# Minibinder mutants against a DUF5675 domain-containing protein

The target is a DUF5675 domain-containing protein from a Saprospiraceae bacterium.

Target sequence: MVIELQRLYRDGWTDGMIFIQGILLCRSIELKWANNERNVSCVPEGVYQVVIIQHPKFSECLQINGVKGRSGILVHVANDAQKELRGCIAPVFSLTGNGKGQHSRLALSYVIENLRISGEKEHYLKISSGNTHPRLS

Starting binder sequence: NILFFKFPGEDDDSDSESEGDGYTKEEKRKIRRGMYRLFKENKINGIEDEKEMKKVFKKAVKKLQKKLNIKLNVDLHVIPVQ

This is the structural model for those sequences.
């Protein structure tokens, strides 16, 4: 199953929209783009394999595999990107500005259950933004 | 539109397991899985009219109540997307 994350880069954080099969499920929050720098940047655009895992801290979440120069990148629960993220992605149902959102636990659950309902064993995350990525301007 | 539901008293990242809503953790998981399956089957996210969307949601709740043999009390939320 392919999860599509359409980013919109803001001044100091990154908003997003999460689609499965063309259906908008929720939004997302991430850190700003800072040249893939560890702990301060969101991860590069591209297509990544993702796996549903049981994490000791975050419980059920998604592990993002194959991110060049990064490790431990997840899709996990967070309502404040600046305080709680170091390169991970947090689904949310609503955006409240400045890299914050609401109902992250419910939004993650919605994404994961859509993957499980598909019955497919392999899942992918496609991250794109069109022509608005800071490195292209 | 973004449509989601929650159990009464459920909060973001709150550690309120089975307190105040009357459901076990496993019951909540079954309810969510069942509801999201019904959302997909009824294409609820593609419904533009909020009144029709709420009708489909209510029908999904009734169907799941019968299937799981439990009383459902869930709050619907709709967030417009620009």
């Amino acid at each position: 199953m392919v999860i599509e994350l359409q980013r919109l880069y803001r001044d100091g954080w990154t908003d997003g929209m999460i689609f499965i099969q063309g259906i908008l499920l929720c939004r997302s929050i991430e850190l700003k783009w800072a040249n893939n720098e560890r702990n301060v940047s969101c991860v590069p655009e591209g297509v990544y394999q993702v796996v549903i895992i049981q994490h000791p801290k975050f419980s059920e979440c998604l592990q993002i595999n194959g991110v060049k120069g990064r490790s431990g990148i997840l899709v996990h629960v967070a309502n404040d990107a600046q305080k709680e993220l170091r390169g991970c992605i947090a689904p949310v149902f609503s955006l409240t500005g400045n890299g914050k959102g609401q109902h992250s636990r419910l939004a993650l659950s919605y994404v994961i259950e859509n993957l499980r309902i598909s019955g497919e064993k392999e899942h992918y995350l496609k991250i794109s933004s069109g022509n608005t990525h800071p490195r292209l301007s | 539109n973004i449509l989601f539901f929650k159990f009464p008293g459920e909060d973001d990242d709150s550690d309120s397991e089975s307190e105040g809503d009357g459901y076990t953790k496993e019951e909540k998981r079954k309810i969510r899985r069942g509801m999201y399956r019904l959302f997909k089957e009824n294409k609820i996210n593609g419904i533009e009219d909020e009144k029709e969307m709420k009708k489909v949601f209510k029908k999904a709740v009734k169907k799941l109540q019968k299937k799981l043999n439990i009383k459902l009390n869930v709050d619907l939320h709709v967030i417009p997307v620009q």

Every structure here is computed, and every effect on binding is a prediction rather than a measurement.

## The binder's first helix and first strand

Q: Does Arg33→His reduce predicted binding to the target?

A: No, it increases it. Arg33, in the binder's first helix, forms a salt bridge with target Glu113 but also lies near the positively charged target Arg116. Histidine stays against Glu113 and hydrogen-bonds to it. Being shorter and mostly neutral, it probably keeps a polar partner while escaping the repulsion. This mutant becomes the parent sequence.

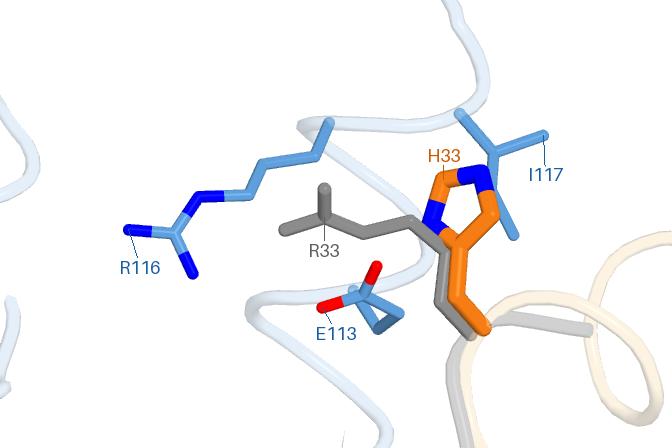
Binder Arg33→His with target Glu113, Arg116 and Ile117; in close-ups the old side chain is gray, the new one orange and target residues blue. Throughout, dashed lines are the polar contacts of just the one model drawn; the text counts only contacts that most of the models share.

Q: Should Leu3→Val/Lys63→Glu/Asp75→Glu go into the affinity-maturation round?

A: Yes; it seems to boost predicted binding, and all three changes carry forward. In the binder's first strand, Leu3 only grazes target Tyr110, whereas Val3 makes a backbone hydrogen bond with it. Valine favors strands and may help position the backbone, although binder Phe4 loses contact with target His103 and Leu106. Binder positions 63 and 75 stay clear of the target. No single change can be credited.

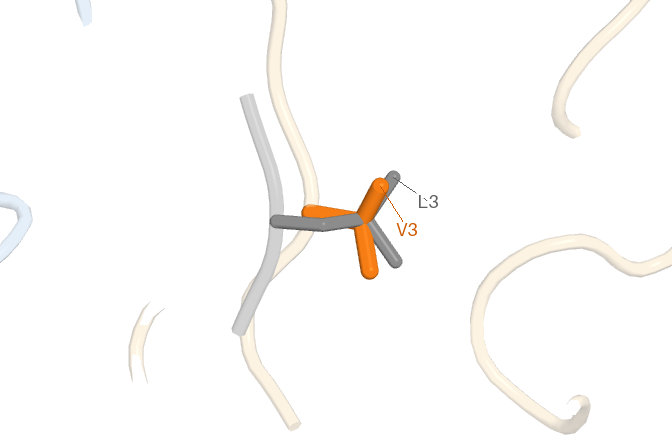
Binder Leu3→Val, with no target residue near enough to draw.

Q: Is Ile2→Leu/Lys40→Asn/Asn45→Leu expected to be affinity-enhancing or affinity-reducing?

A: It is expected to be reducing. Binder Leu2 keeps isoleucine's contacts with target Leu24, Leu25, Cys26 and Phe93 but loses Arg27. Binder position 40 switches its hydrogen bond from target Gln21 to Asn114. In a binder loop, Leu45 still touches target Ile23 but replaces asparagine's hydrogen bond to Tyr110 with simple packing. Binder Phe4 regains its lost contacts while Val3 loses its backbone bond, so a shifted first strand may contribute.

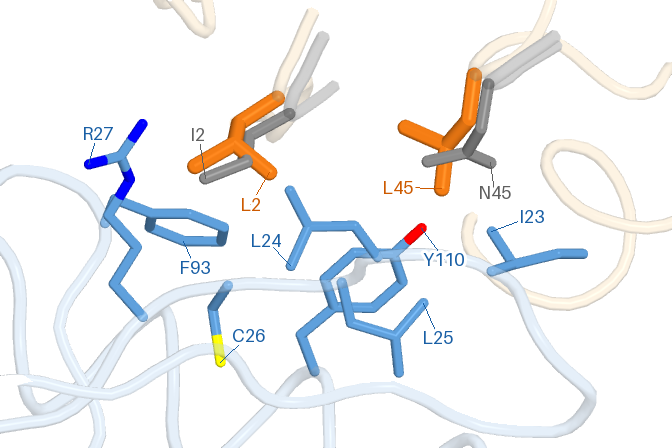
Binder Ile2→Leu/Asn45→Leu with target Ile23, Leu24, Leu25, Cys26, Arg27, Phe93 and Tyr110.

Q: Does Glu10→Asp/Phe39→Val/Lys40→Ser reduce predicted binding?

A: Yes, sharply, and the model cannot place the binder reliably. In the parent sequence, Glu10 rests against target Leu106, Phe39 brushes target Tyr110, and Lys40 hydrogen-bonds to target Gln21. Each replacement is shorter and might fall short of its partner, but no dependable structure is available to check this.

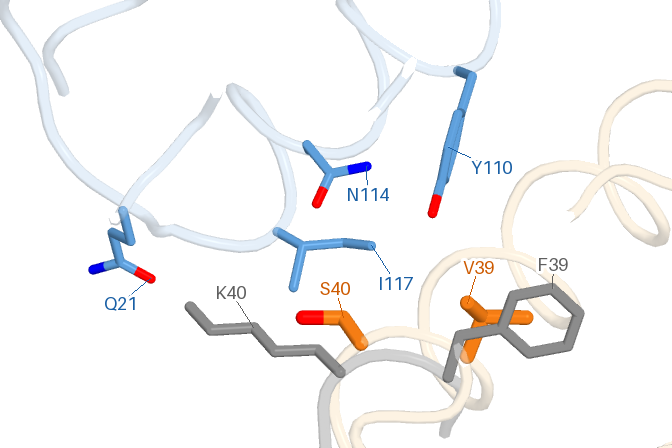
Binder Phe39→Val/Lys40→Ser with target Gln21, Tyr110, Asn114 and Ile117.

Q: Should Ser16→Gly/His33→Arg/Gly46→Ile go into the next round?

A: No; it seems to undermine predicted binding. Binder Arg33 restores the salt bridge with target Glu113, but also the like-charge encounter with Arg116, and binder Val3 loses its backbone bond. Loop positions 16 and 46 of the binder have no lasting hold on the target either way. The result fits the earlier preference for histidine, though the loop changes may also matter.

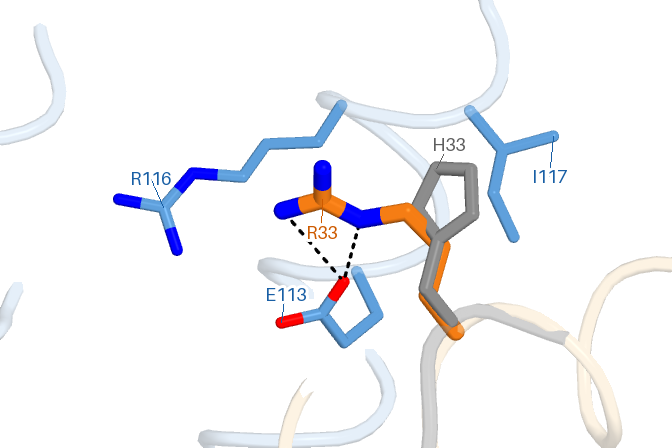
Binder His33→Arg with target Glu113, Arg116 and Ile117.

Q: Is Phe4→Trp expected to raise or lower affinity?

A: Neither, and the parent sequence stays. In the binder's first strand, both aromatic side chains lie against target Phe93. The larger ring finds no additional partner here, which may explain the unchanged result.

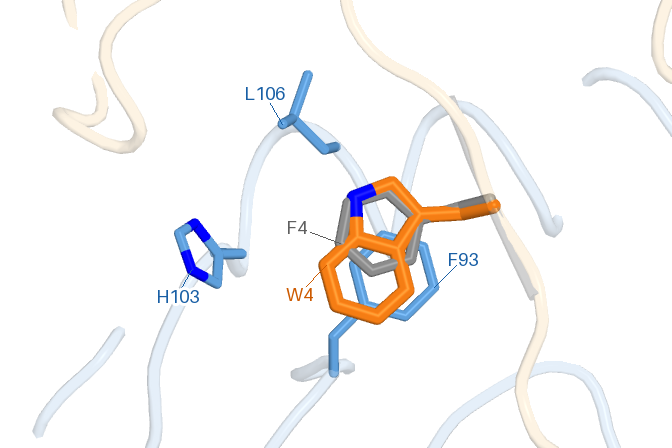
Binder Phe4→Trp with target Phe93, His103 and Leu106.

## The binder's loop at position 45 and the aromatic contacts

Q: Does Asp13→Ser/His33→Ile/Asn45→Val weaken predicted binding?

A: Yes, greatly. Binder Ile33 cannot make histidine's hydrogen bond to target Glu113 and only skims that residue and Ile117. Binder Ser13 loses aspartate's faint contacts with target Asn79 and Arg105. Binder Val45 keeps target Ile23 but drops the bond to Tyr110, and binder Lys40 lets go of target Gln21. Leaving Glu113 without its polar partner is a plausible cost, though this mutant does not isolate it.

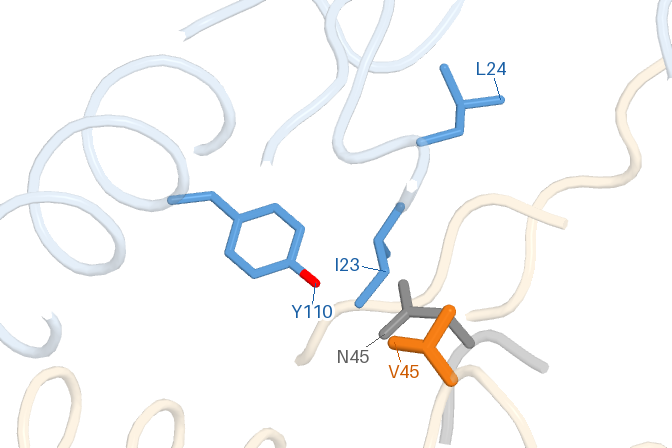
Binder Asn45→Val with target Ile23, Leu24 and Tyr110.

Q: Does Asn45→Pro belong in the affinity-maturation round?

A: Yes; it seems to strengthen predicted binding and joins the parent sequence. Binder Pro45 stays against target Ile23 but gives up the hydrogen bond to Tyr110, and binder His33 loses some packing with target Glu113. These contacts do not explain the gain; proline may stiffen the loop in a useful shape. The lost bond is evidently dispensable here, so it is a poor explanation for the results of the Leu45 and Val45 mutants.

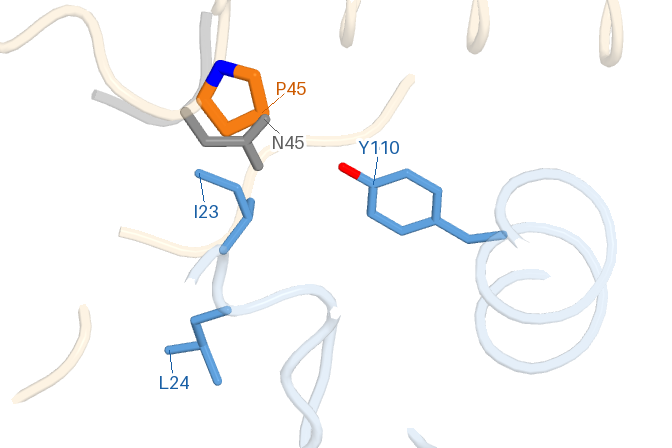
Binder Asn45→Pro with target Ile23, Leu24 and Tyr110.

Q: Is Phe4→Trp/Pro8→Lys/Val56→Leu expected to enhance or reduce affinity?

A: It is expected to enhance it, and all three changes are kept. Binder Phe4 touches only target Phe93, while Trp4 now also reaches His103, Leu106 and Tyr110, a largely hydrophobic patch suited to a broad ring. Binder positions 8 and 56 remain off the interface. Tryptophan alone made no difference earlier, so any benefit from it may depend on these companions or on Pro45.

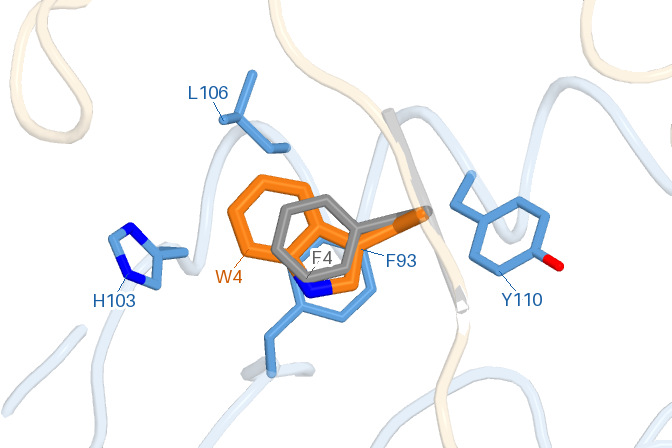
Binder Phe4→Trp with target Phe93, His103, Leu106 and Tyr110.

## The binder's acidic loop and the surrounding positions

Q: Does Asp12→Trp/Phe39→Asp/Val81→Ser reduce predicted binding?

A: Yes, severely, leaving no trustworthy model of the complex. In the parent sequence, Asp12 hydrogen-bonds to target His103, Val81 leans on target Leu24, and Phe39 lightly meets target Tyr110. The mutant puts bulk at a small polar site and makes two hydrophobic positions polar. Any of these could disturb the interface or the fold.

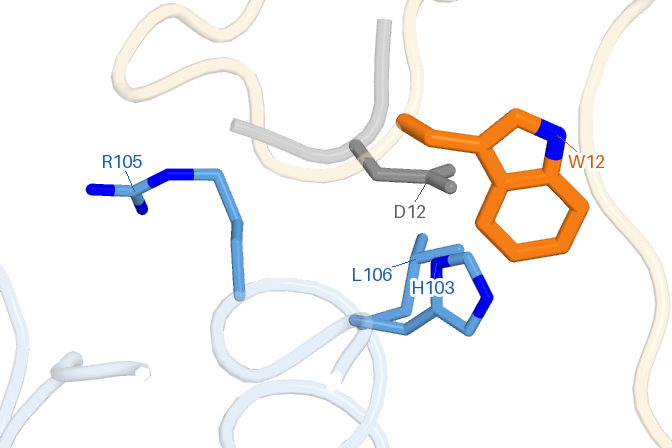
Binder Asp12→Trp with target His103, Arg105 and Leu106.

Q: Should Ser14→Ala/Ser16→His/Tyr36→Met be taken into the next round?

A: No; it seems to undermine predicted binding badly. Binder Ala14 keeps a backbone bond with target Arg105, and His16 adds one. Binder Met36 retains tyrosine's contacts with target Tyr110 and Glu113 and extends to Asn114 and Ile117. However, the binder's first strand shifts: Ile2 leaves target Cys26, Val3 loses its backbone bond, and Trp4 moves from target His103 toward Ser109 and Glu113. The new contacts apparently do not offset that displacement.

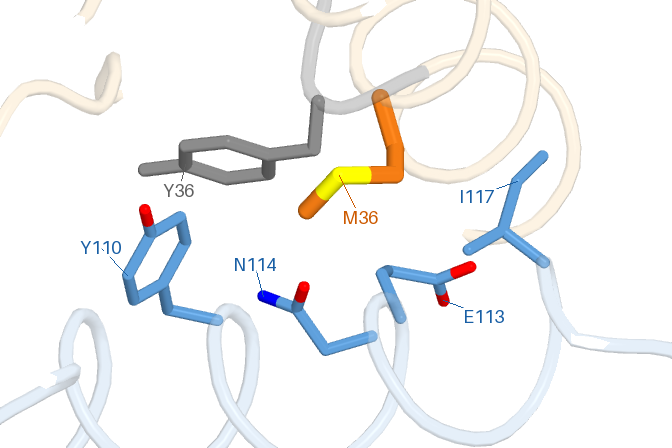
Binder Tyr36→Met with target Tyr110, Glu113, Asn114 and Ile117.

Q: Is Glu48→Lys expected to be affinity-enhancing or affinity-reducing?

A: It is expected to be neither, and it is not retained. Neither side chain at this binder loop position engages the target, which probably explains why reversing the charge matters so little.

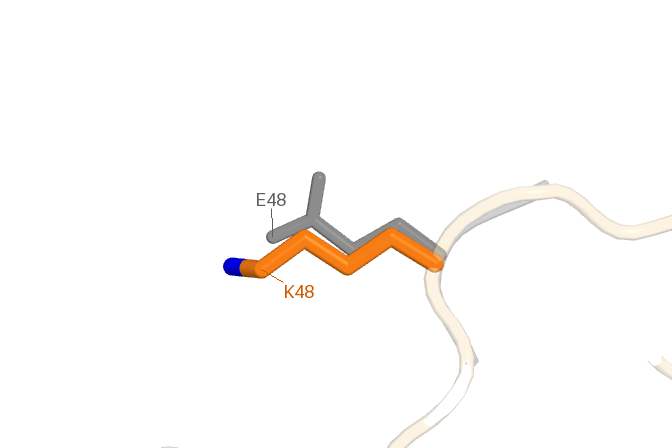
Binder Glu48→Lys, with no target residue near enough to draw.

Q: Does Val3→Leu/Glu10→Tyr/Pro80→Tyr lower predicted binding?

A: Yes, by a wide margin, and the binder's placement becomes uncertain. In the parent sequence, Glu10 now forms a salt bridge with target Arg105, which neutral tyrosine cannot reproduce. The mutant also undoes Val3, whose backbone bonds to target Tyr110, and enlarges binder position 80, which grazes target Arg27. Their separate effects are unknown.

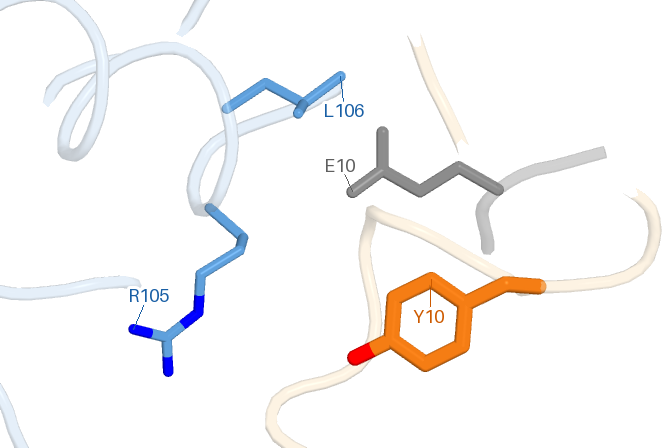
Binder Glu10→Tyr with target Arg105 and Leu106.

Q: Should Glu50→Pro go into the affinity-maturation round?

A: It is optional; predicted binding seems unaffected, and the parent sequence keeps glutamate. This position in the binder's second helix is away from the target with either residue. Proline often disrupts helices but appears tolerated here.

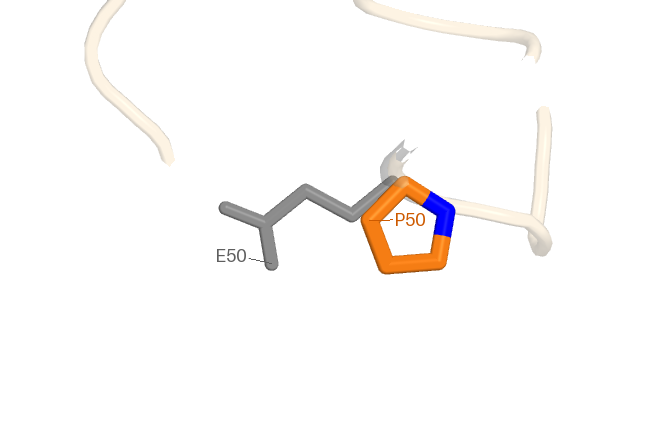
Binder Glu50→Pro, with no target residue near enough to draw.

## The binder's N-terminal strand and its neighbors

Q: Is Trp4→Met/Asp15→Arg/Arg32→Asn expected to raise or lower affinity?

A: It is expected to lower it greatly. Binder Met4 keeps target Phe93 and Leu106 but loses His103 and Tyr110, and binder Val3 loses its backbone bond. Binder Asn32 removes a like-charge pairing with target Arg105 and lightly touches Ser109 and Glu113. Binder position 15 stays out of contact. The thinner side chain at position 4 is a reasonable suspect, though it is not tested alone.

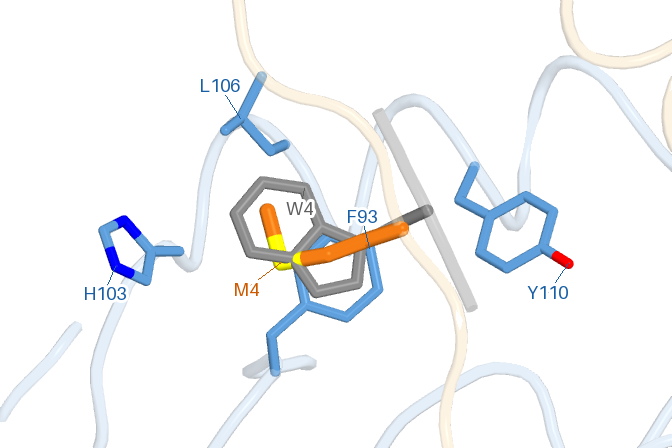
Binder Trp4→Met with target Phe93, His103, Leu106 and Tyr110.

Q: Does Asn1→Gln reduce predicted binding?

A: Yes, and strongly. Binder Asn1 only brushes target Leu24, and Gln1 loses even that, too small a difference to explain the result. The adjoining binder strand also moves: Ile2 trades target Leu24 and Cys26 for Tyr110, Val3 loses its backbone bond, and Trp4 gains target Ser109 and Glu113. This resembles the shift in the Met36 mutant and suggests that the strand's position is easily upset.

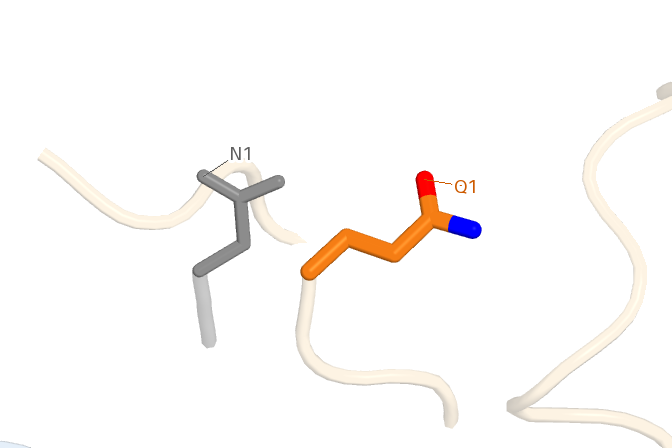
Binder Asn1→Gln, with no target residue near enough to draw.

## The interface as a whole

The best design is the parent sequence carrying Leu3→Val/Phe4→Trp/Pro8→Lys/Arg33→His/Asn45→Pro/Val56→Leu/Lys63→Glu/Asp75→Glu. It is predicted to bind far better than the start, with a confidently modeled interface.

Final binder sequence: NIVWFKFKGEDDDSDSESEGDGYTKEEKRKIRHGMYRLFKENKIPGIEDEKEMKKLFKKAVKELQKKLNIKLNVELHVIPVQ

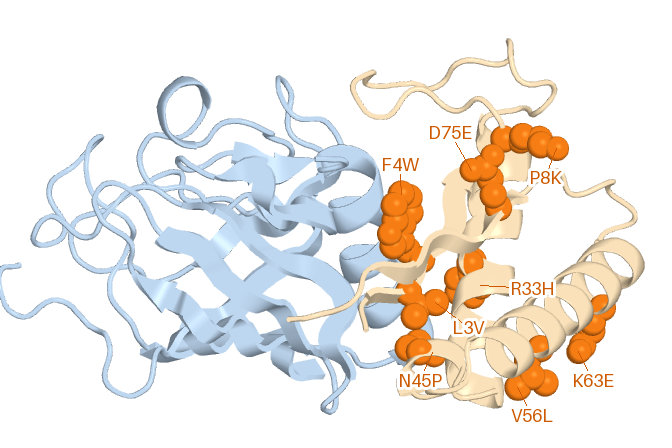
The whole final complex, with the target pale blue, the binder pale orange and side chains that differ from the start as orange spheres.

The predictions favor a hydrophobic first strand in the binder, with Ile2 against target Leu24 through Arg27 and Phe93, and a broad aromatic ring at position 4 spanning Phe93, His103, Leu106 and Tyr110. Between them, the backbone bond from Val3 to target Tyr110 marks a well-placed strand: every mutant modeled without it after its appearance fares worse.

Around that strand, the predictions favor a compact, mostly neutral hydrogen-bonding residue at binder position 33, facing target Glu113, and proline at position 45 against target Ile23. The best design also keeps acidic Glu10 and Asp12 facing target Arg105 and His103, aromatic Tyr36 against target Tyr110, and hydrophobic Ile79 and Val81 against target Phe93 and Leu24, although none of these is tested alone.

The models argue against positive charge near target Arg116 and against changes that displace the first strand, even when they add contacts elsewhere.